# A minibinder against an XRE family regulator

A leucine on one helix of the target, an XRE family transcriptional regulator from Jiangellaceae, sat in the middle of this site, where side chains from every helix of an 82-residue minibinder converged on it. All structures and binding effects here were computed rather than measured, and experiments might show something different.

Target sequence: MPDTAPTPAGRISETFRLRREVYDRLVEAKGAGTVEQQVRLTGVARATLFRIRGGDPPSLTSAVKIADALGVPLNALFERVKDTA

Starting binder: SEREDVRKFFRRARRKLRRFIRLVEAGEASEEDIALMRNYIEDSKNIEEYFRDELAGSPEMRELVREIVRALRRLKRLLEAA

Computed backbone of the complex, before any changes:
Amino acid sequence: MPDTAPTPAGRISETFRLRREVYDRLVEAKGAGTVEQQVRLTGVARATLFRIRGGDPPSLTSAVKIADALGVPLNALFERVKDTA
Amino acid sequence: SEREDVRKFFRRARRKLRRFIRLVEAGEASEEDIALMRNYIEDSKNIEEYFRDELAGSPEMRELVREIVRALRRLKRLLEAA
Repeated sequence: MPDTAPTPAGRISETFRLRREVYDRLVEAKGAGTVEQQVRLTGVARATLFRIRGGDPPSLTSAVKIADALGVPLNALFERVKDTA
Repeated sequence: SEREDVRKFFRRARRKLRRFIRLVEAGEASEEDIALMRNYIEDSKNIEEYFRDELAGSPEMRELVREIVRALRRLKRLLEAA
């Protein structure tokens, strides 16, 4: 195990992150204020949705499912992590 | 357009997967990033089924998804071998 290999600075975690405030407003507008309602609305499994809402990078399928359910482009919902620093 | 937004997202994902494969091959990927990528792989396992209509109607989308699926399979094998 290479203990000296550095984690590439932010490059691995520089994937996409949900814009949580935008997401929250859009699900509220769709009447999906509870997590159960959001699972039904998006078709994304509860554990996966929880991870994405918490800032974990989405898979391609999950990202598109959420954007489709909310009727917005992907760029409206997801941002690159490094671009926010 | 909405389809262009999806294609841009897929191209970025393809680039990130290829980069991450190189980091794993070099022994430079962190345990944290590996754990995140394992979730990403699992959440992507039905990608072709979900995009069935787009794949039928777009050669460009077929090529992008094929390359992404190939990259995911390679990454999965690398992570299982470690």

That leucine was target L60. Binder helix 1 covered it along with target F16, A63 and L74, while helix 2 ran from target I12, past the D56–S59 loop, to V64 and K65. Each mutant was made from the best design so far.

## The rim and the face of helix 1

The first substitution, D33E, lengthened a helix 2 aspartate that rested against target I12. The mutant was predicted to outbind the starting design, and E33 was carried forward. The glutamate formed a salt bridge with target R11, probably because the extra methylene brought its carboxylate within reach.

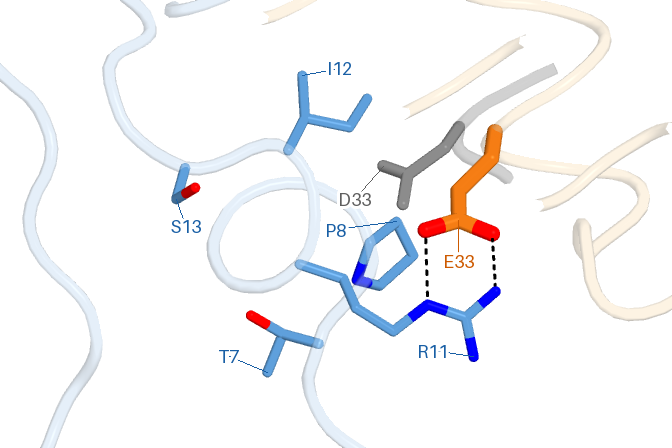
Binder D33E near target R11 and I12, with the old side chain in gray, the new one in orange and target residues in blue. Each close-up shows one of several predicted models, with close polar atoms joined by dashes; the text counts only contacts that most of the models share.

R12F replaced a helix 1 arginine that paired with target E14 and lay against target F16 and the like-charged R80. In this binder, the substitution impaired predicted binding. The phenylalanine touched target E14, T15 and F16, but the salt bridges to E14 from both binder R12 and R15 were gone. Losing them may have outweighed any relief from repulsion.

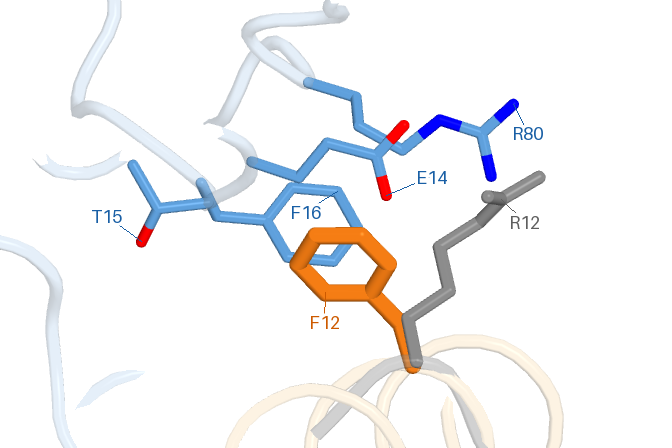
Binder R12F with target E14, T15, F16 and R80.

F9Y added a hydroxyl to the helix 1 ring seated among target F16, L60, A63 and L74. The prediction classed it as strongly affinity-reducing. The binder shifted, and the tyrosine lay against target V64, D68 and L74 instead. The original hydrophobic seat likely offered neither room nor a hydrogen-bond partner for the hydroxyl.

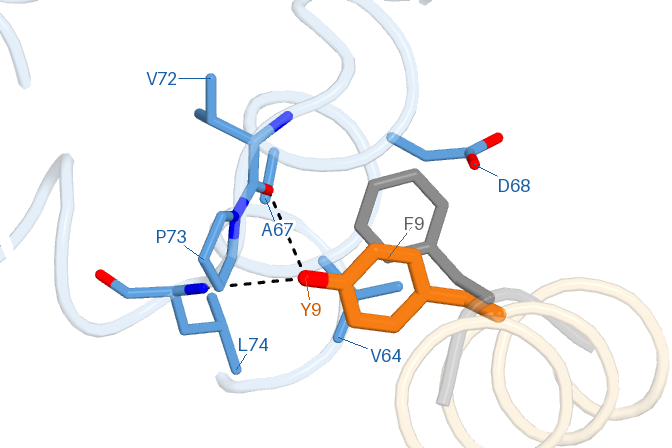
Binder F9Y near target V64, D68 and L74, with the old binder laid onto the new pose.

Farther along helix 1, K16F exchanged a lysine that leaned on target I12 and T15 for an aromatic ring. With this substitution the modelled complex strengthened, and it was kept. The ring had the same partners, while binder F9 gained target F78 and binder R15 lost its bridge to target E14. A phenylalanine plausibly covered these neighbours better than a flexible, charged chain.

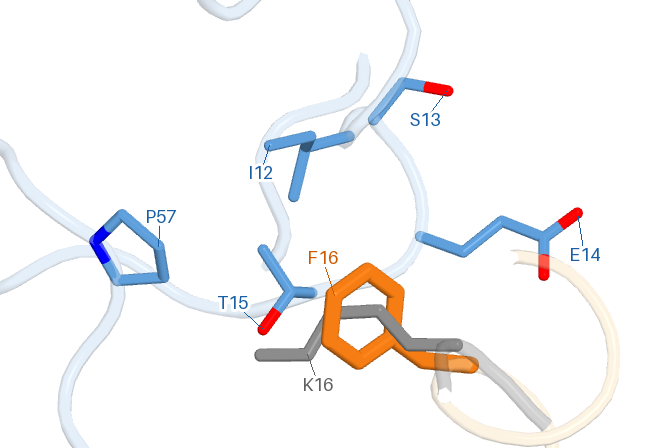
Binder K16F beside target I12, E14 and T15.

A13M put a long side chain where a helix 1 alanine met target L60. This binder was predicted to fall far short of the best design so far. Methionine still touched L60, but contacts changed around it: binder F51 reached L60, for example, and binder F9 lost target F78. The helix probably sat too close to the target here to take the added bulk comfortably.

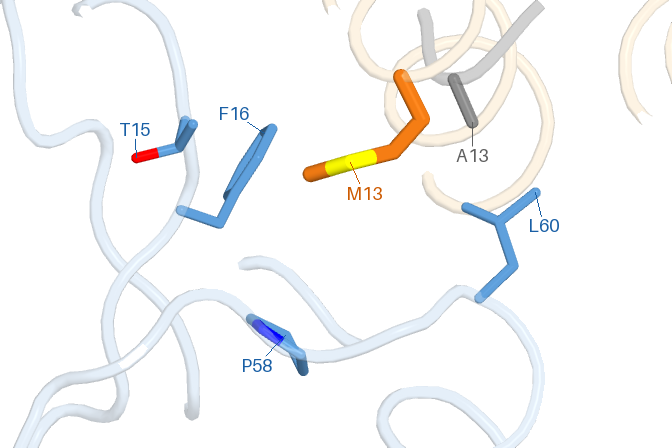
Binder A13M with target F16, P58 and L60.

## The target's P57 loop and L74 backbone

L36I moved the branch point of a helix 2 leucine that contacted target I12 and D56. Its introduction greatly improved predicted binding, and I36 joined E33 and F16 in the binder. The isoleucine kept target D56 and traded I12 for P57. Since the two side chains are isomers, the gain presumably came from shape, with branching near the backbone fitting the loop more closely.

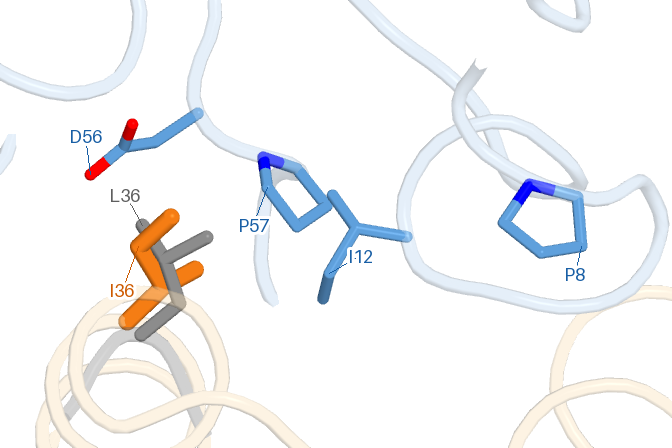
Binder L36I among target I12, D56 and P57.

Near the start of helix 1, D5F removed an aspartate that by now hydrogen-bonded to the backbone of target L74. The computed effect was a large loss of affinity. The mutant could not be placed reliably on the target, so there were no new contacts to interpret, although a phenyl ring could not have kept that bond.

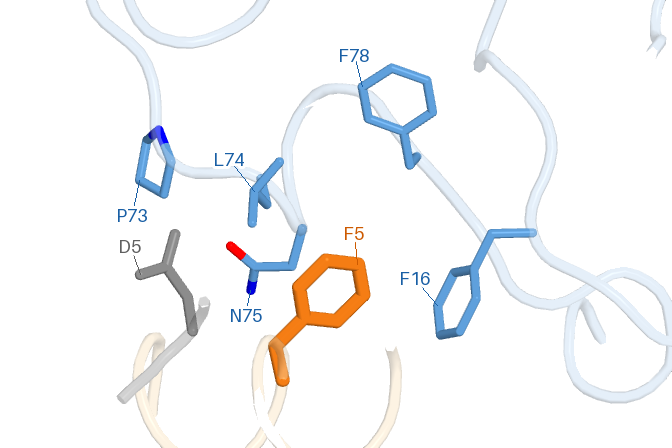
The site of binder D5F, with target P73, L74 and N75.

D5W replaced the same aspartate, with its bond to the target L74 backbone, by tryptophan. The modelled complex weakened sharply, and again its arrangement was uncertain. Together, the aromatic mutants suggested that this edge suited a small polar group, though they did not separate the cost of bulk from the loss of the hydrogen bond.

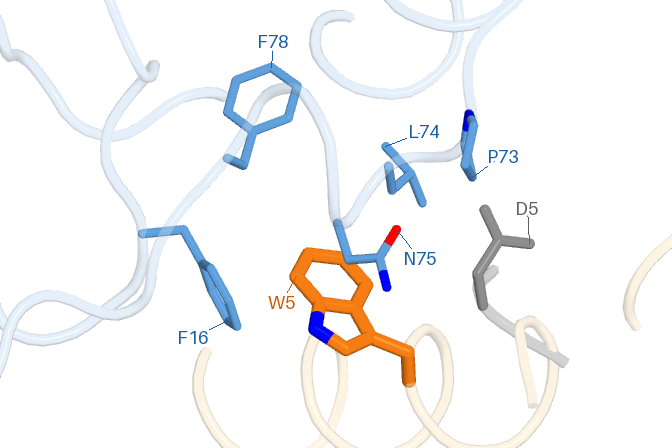
The site of binder D5W, with target L74, N75 and F78.

## The target's R11 edge and the patch around L60

E33V put a short hydrophobic residue in place of the binder glutamate that paired with target R11 and touched I12. The mutant was predicted to underperform the best design so far. Valine kept I12 but had no salt bridge, and binder L23 also lost R11. A new hydrogen bond from binder R19 to target S13 apparently did not make up the difference.

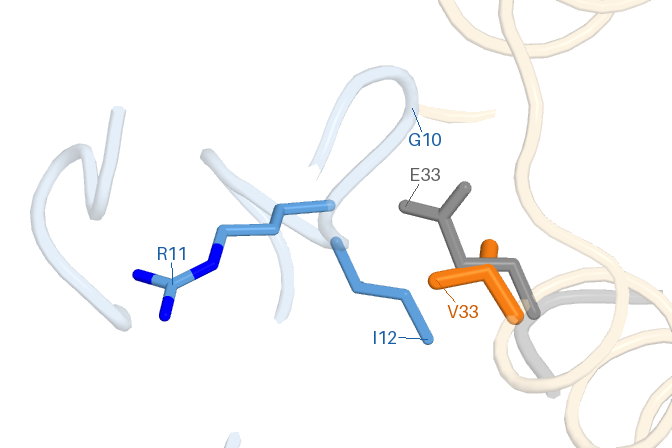
Binder E33V beside target G10, R11 and I12.

F9I substituted a branched aliphatic chain for the binder ring that contacted target F16, L60, A63, L74 and F78. In this binder it severely impaired computed binding. Isoleucine reached only target F16 and L74, and binder D5 moved its hydrogen bond to target N75. Hydrophobicity alone seemed insufficient without the breadth of the ring.

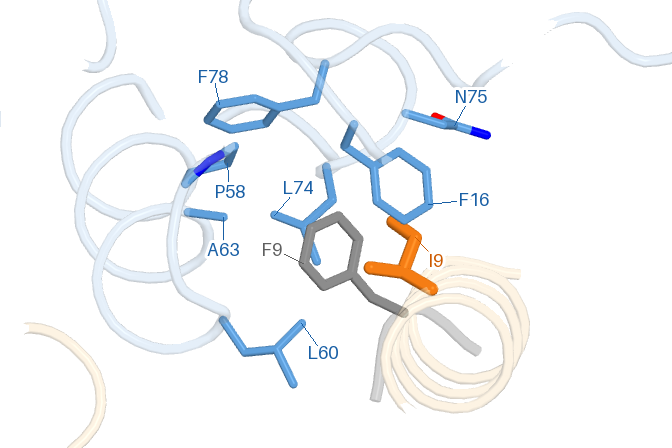
Binder F9I among target F16, L60, A63, L74 and F78.

F16K restored the original lysine where the binder's phenylalanine lay on target I12 and T15. The reversal was predicted to reduce affinity. Lysine kept T15 and hydrogen-bonded to the backbone of target E14, but it left I12 and brought its charge near target R80. As in the earlier comparison, nonpolar coverage appeared to be worth more here than what lysine could offer.

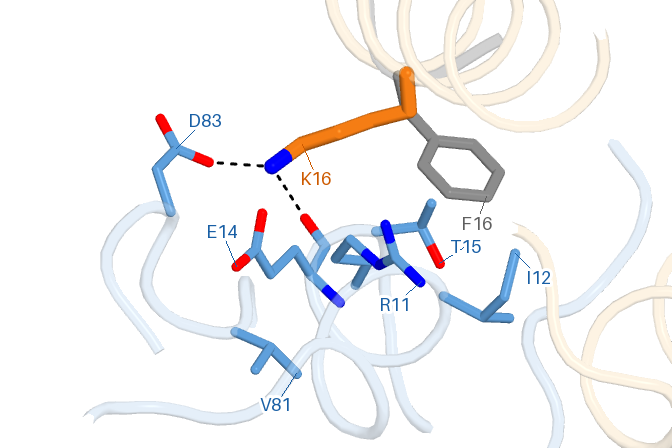
Binder F16K with target I12, E14 and T15.

E33Y placed a tyrosine where the binder glutamate bridged to target R11 and rested on I12. As a result, the modelled complex weakened greatly. The ring touched target I12 and the terminal T84 and A85, but the salt bridge vanished, and binder L23, M37 and Y40 lost target R11, I12 and P57, respectively. Bulk may have disturbed the neighbouring packing, adding to the cost of the missing charge.

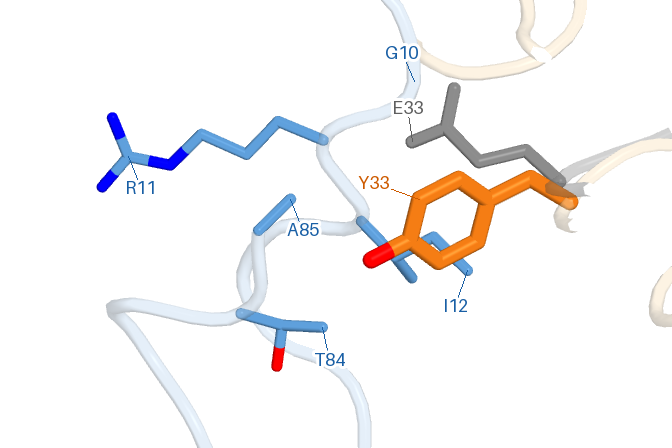
Binder E33Y with target R11, I12, T84 and A85.

F10N swapped a helix 1 phenylalanine lying against target L60 for a small amide. This binder was expected to bind far less well than the best design so far. Asparagine still touched L60, and binder F51 reached it too, but binder A13 and I68 no longer did. The ring probably both shielded the leucine and supported the binder's packing around it.

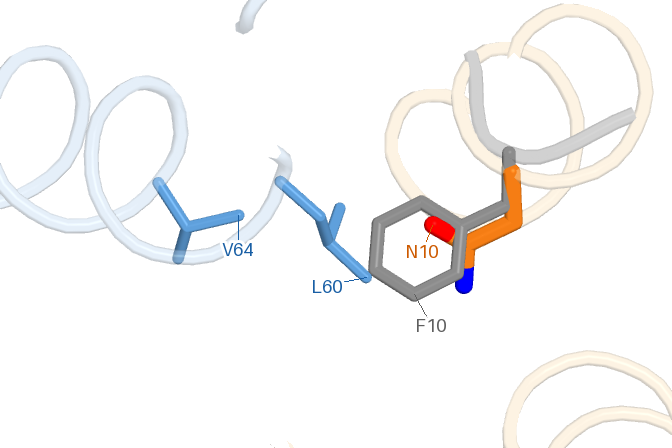
Binder F10N next to target L60 and V64.

F9D introduced a negative charge in place of the binder ring enclosed by target F16, L60, A63, L74 and F78. It impaired predicted binding by a wide margin. The binder took a different pose, with the aspartate against target T61 and salt-bridged to K65. That pairing likely reflected the cost of burying a carboxylate in the original patch, and it shows that a new salt bridge need not signal a better interface.

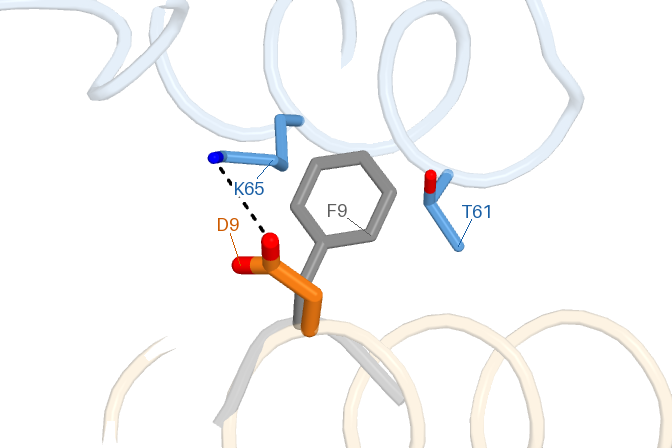
Binder F9D near target T61 and K65, with the old binder laid onto the new pose.

## Along helix 2

Y50L shortened the binder side chain that lay across target T61, V64 and K65. The calculation marked it as strongly affinity-reducing. Leucine kept T61 and V64 but missed K65; binder F51 also lost T61, and the distant bridge from binder E33 to target R11 disappeared. The broad tyrosine may have helped to seat the whole helix.

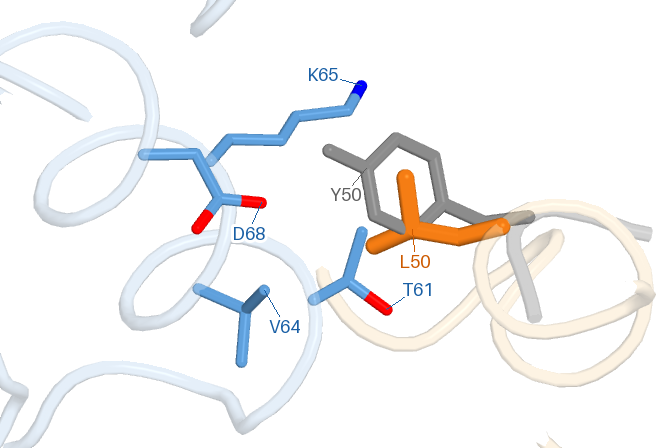
Binder Y50L with target T61, V64, K65 and D68.

I36Y put a large aromatic residue where the binder isoleucine met target D56 and P57. With it, the predicted complex became much weaker. No dependable binding geometry emerged, so contacts could not explain the result, though a tyrosine may simply have been too large to fit against the loop.

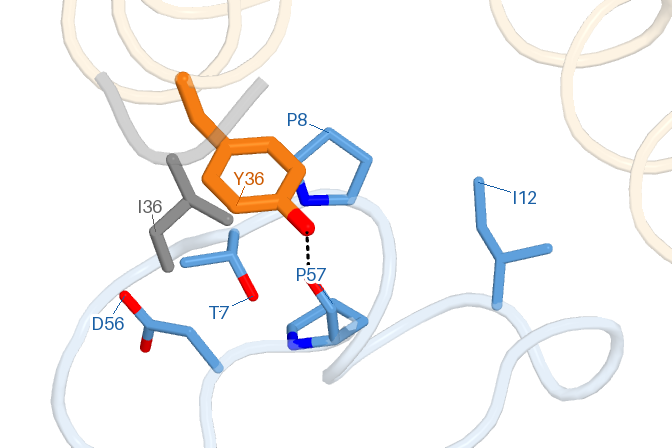
The site of binder I36Y, with target I12, D56 and P57.

## The whole interface

The best design overall carried K16F/D33E/L36I. It was predicted to bind far better than the starting binder, and its interface was modelled with confidence.

Final binder: SEREDVRKFFRRARRFLRRFIRLVEAGEASEEEIAIMRNYIEDSKNIEEYFRDELAGSPEMRELVREIVRALRRLKRLLEAA

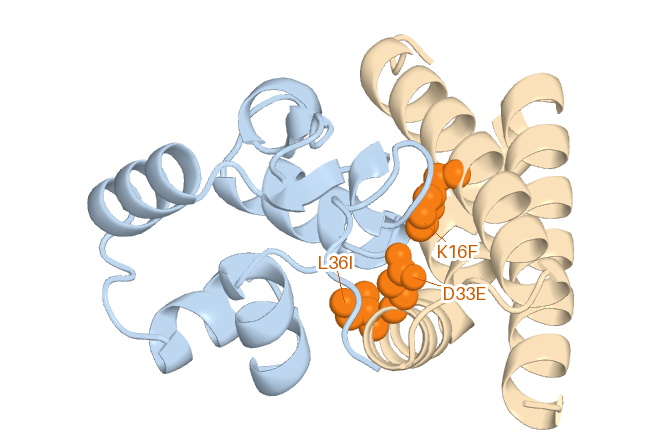
The final complex, with the target in pale blue, the binder in pale orange and side chains that differ from the start as orange spheres.

The predictions favored a closely fitted hydrophobic centre over target L60, with phenylalanines at binder positions 9 and 10 and a small alanine at 13. At position 9, an added hydroxyl, an aliphatic chain and a charge all fared far worse than the plain ring.

Around that centre, they favored phenylalanine at binder position 16 over target I12 and T15, isoleucine at 36 against target D56 and P57, and tyrosine at 50 across target T61, V64 and K65. At the edges they preferred specific polar partners: binder E33, long enough to reach target R11, and binder D5 at the backbone of target L74. Binder R12 also did better than phenylalanine despite the nearby target R80. Binder Y40 and D43 contacted the target around S59 but were never varied, so their preferences remained unknown.

The changes to avoid, by these predictions, were added bulk at binder positions 5, 13, 33 and 36, polar side chains at 9, 10 and 16, loss of the ring at 50, and loss of the negative charge facing target R11.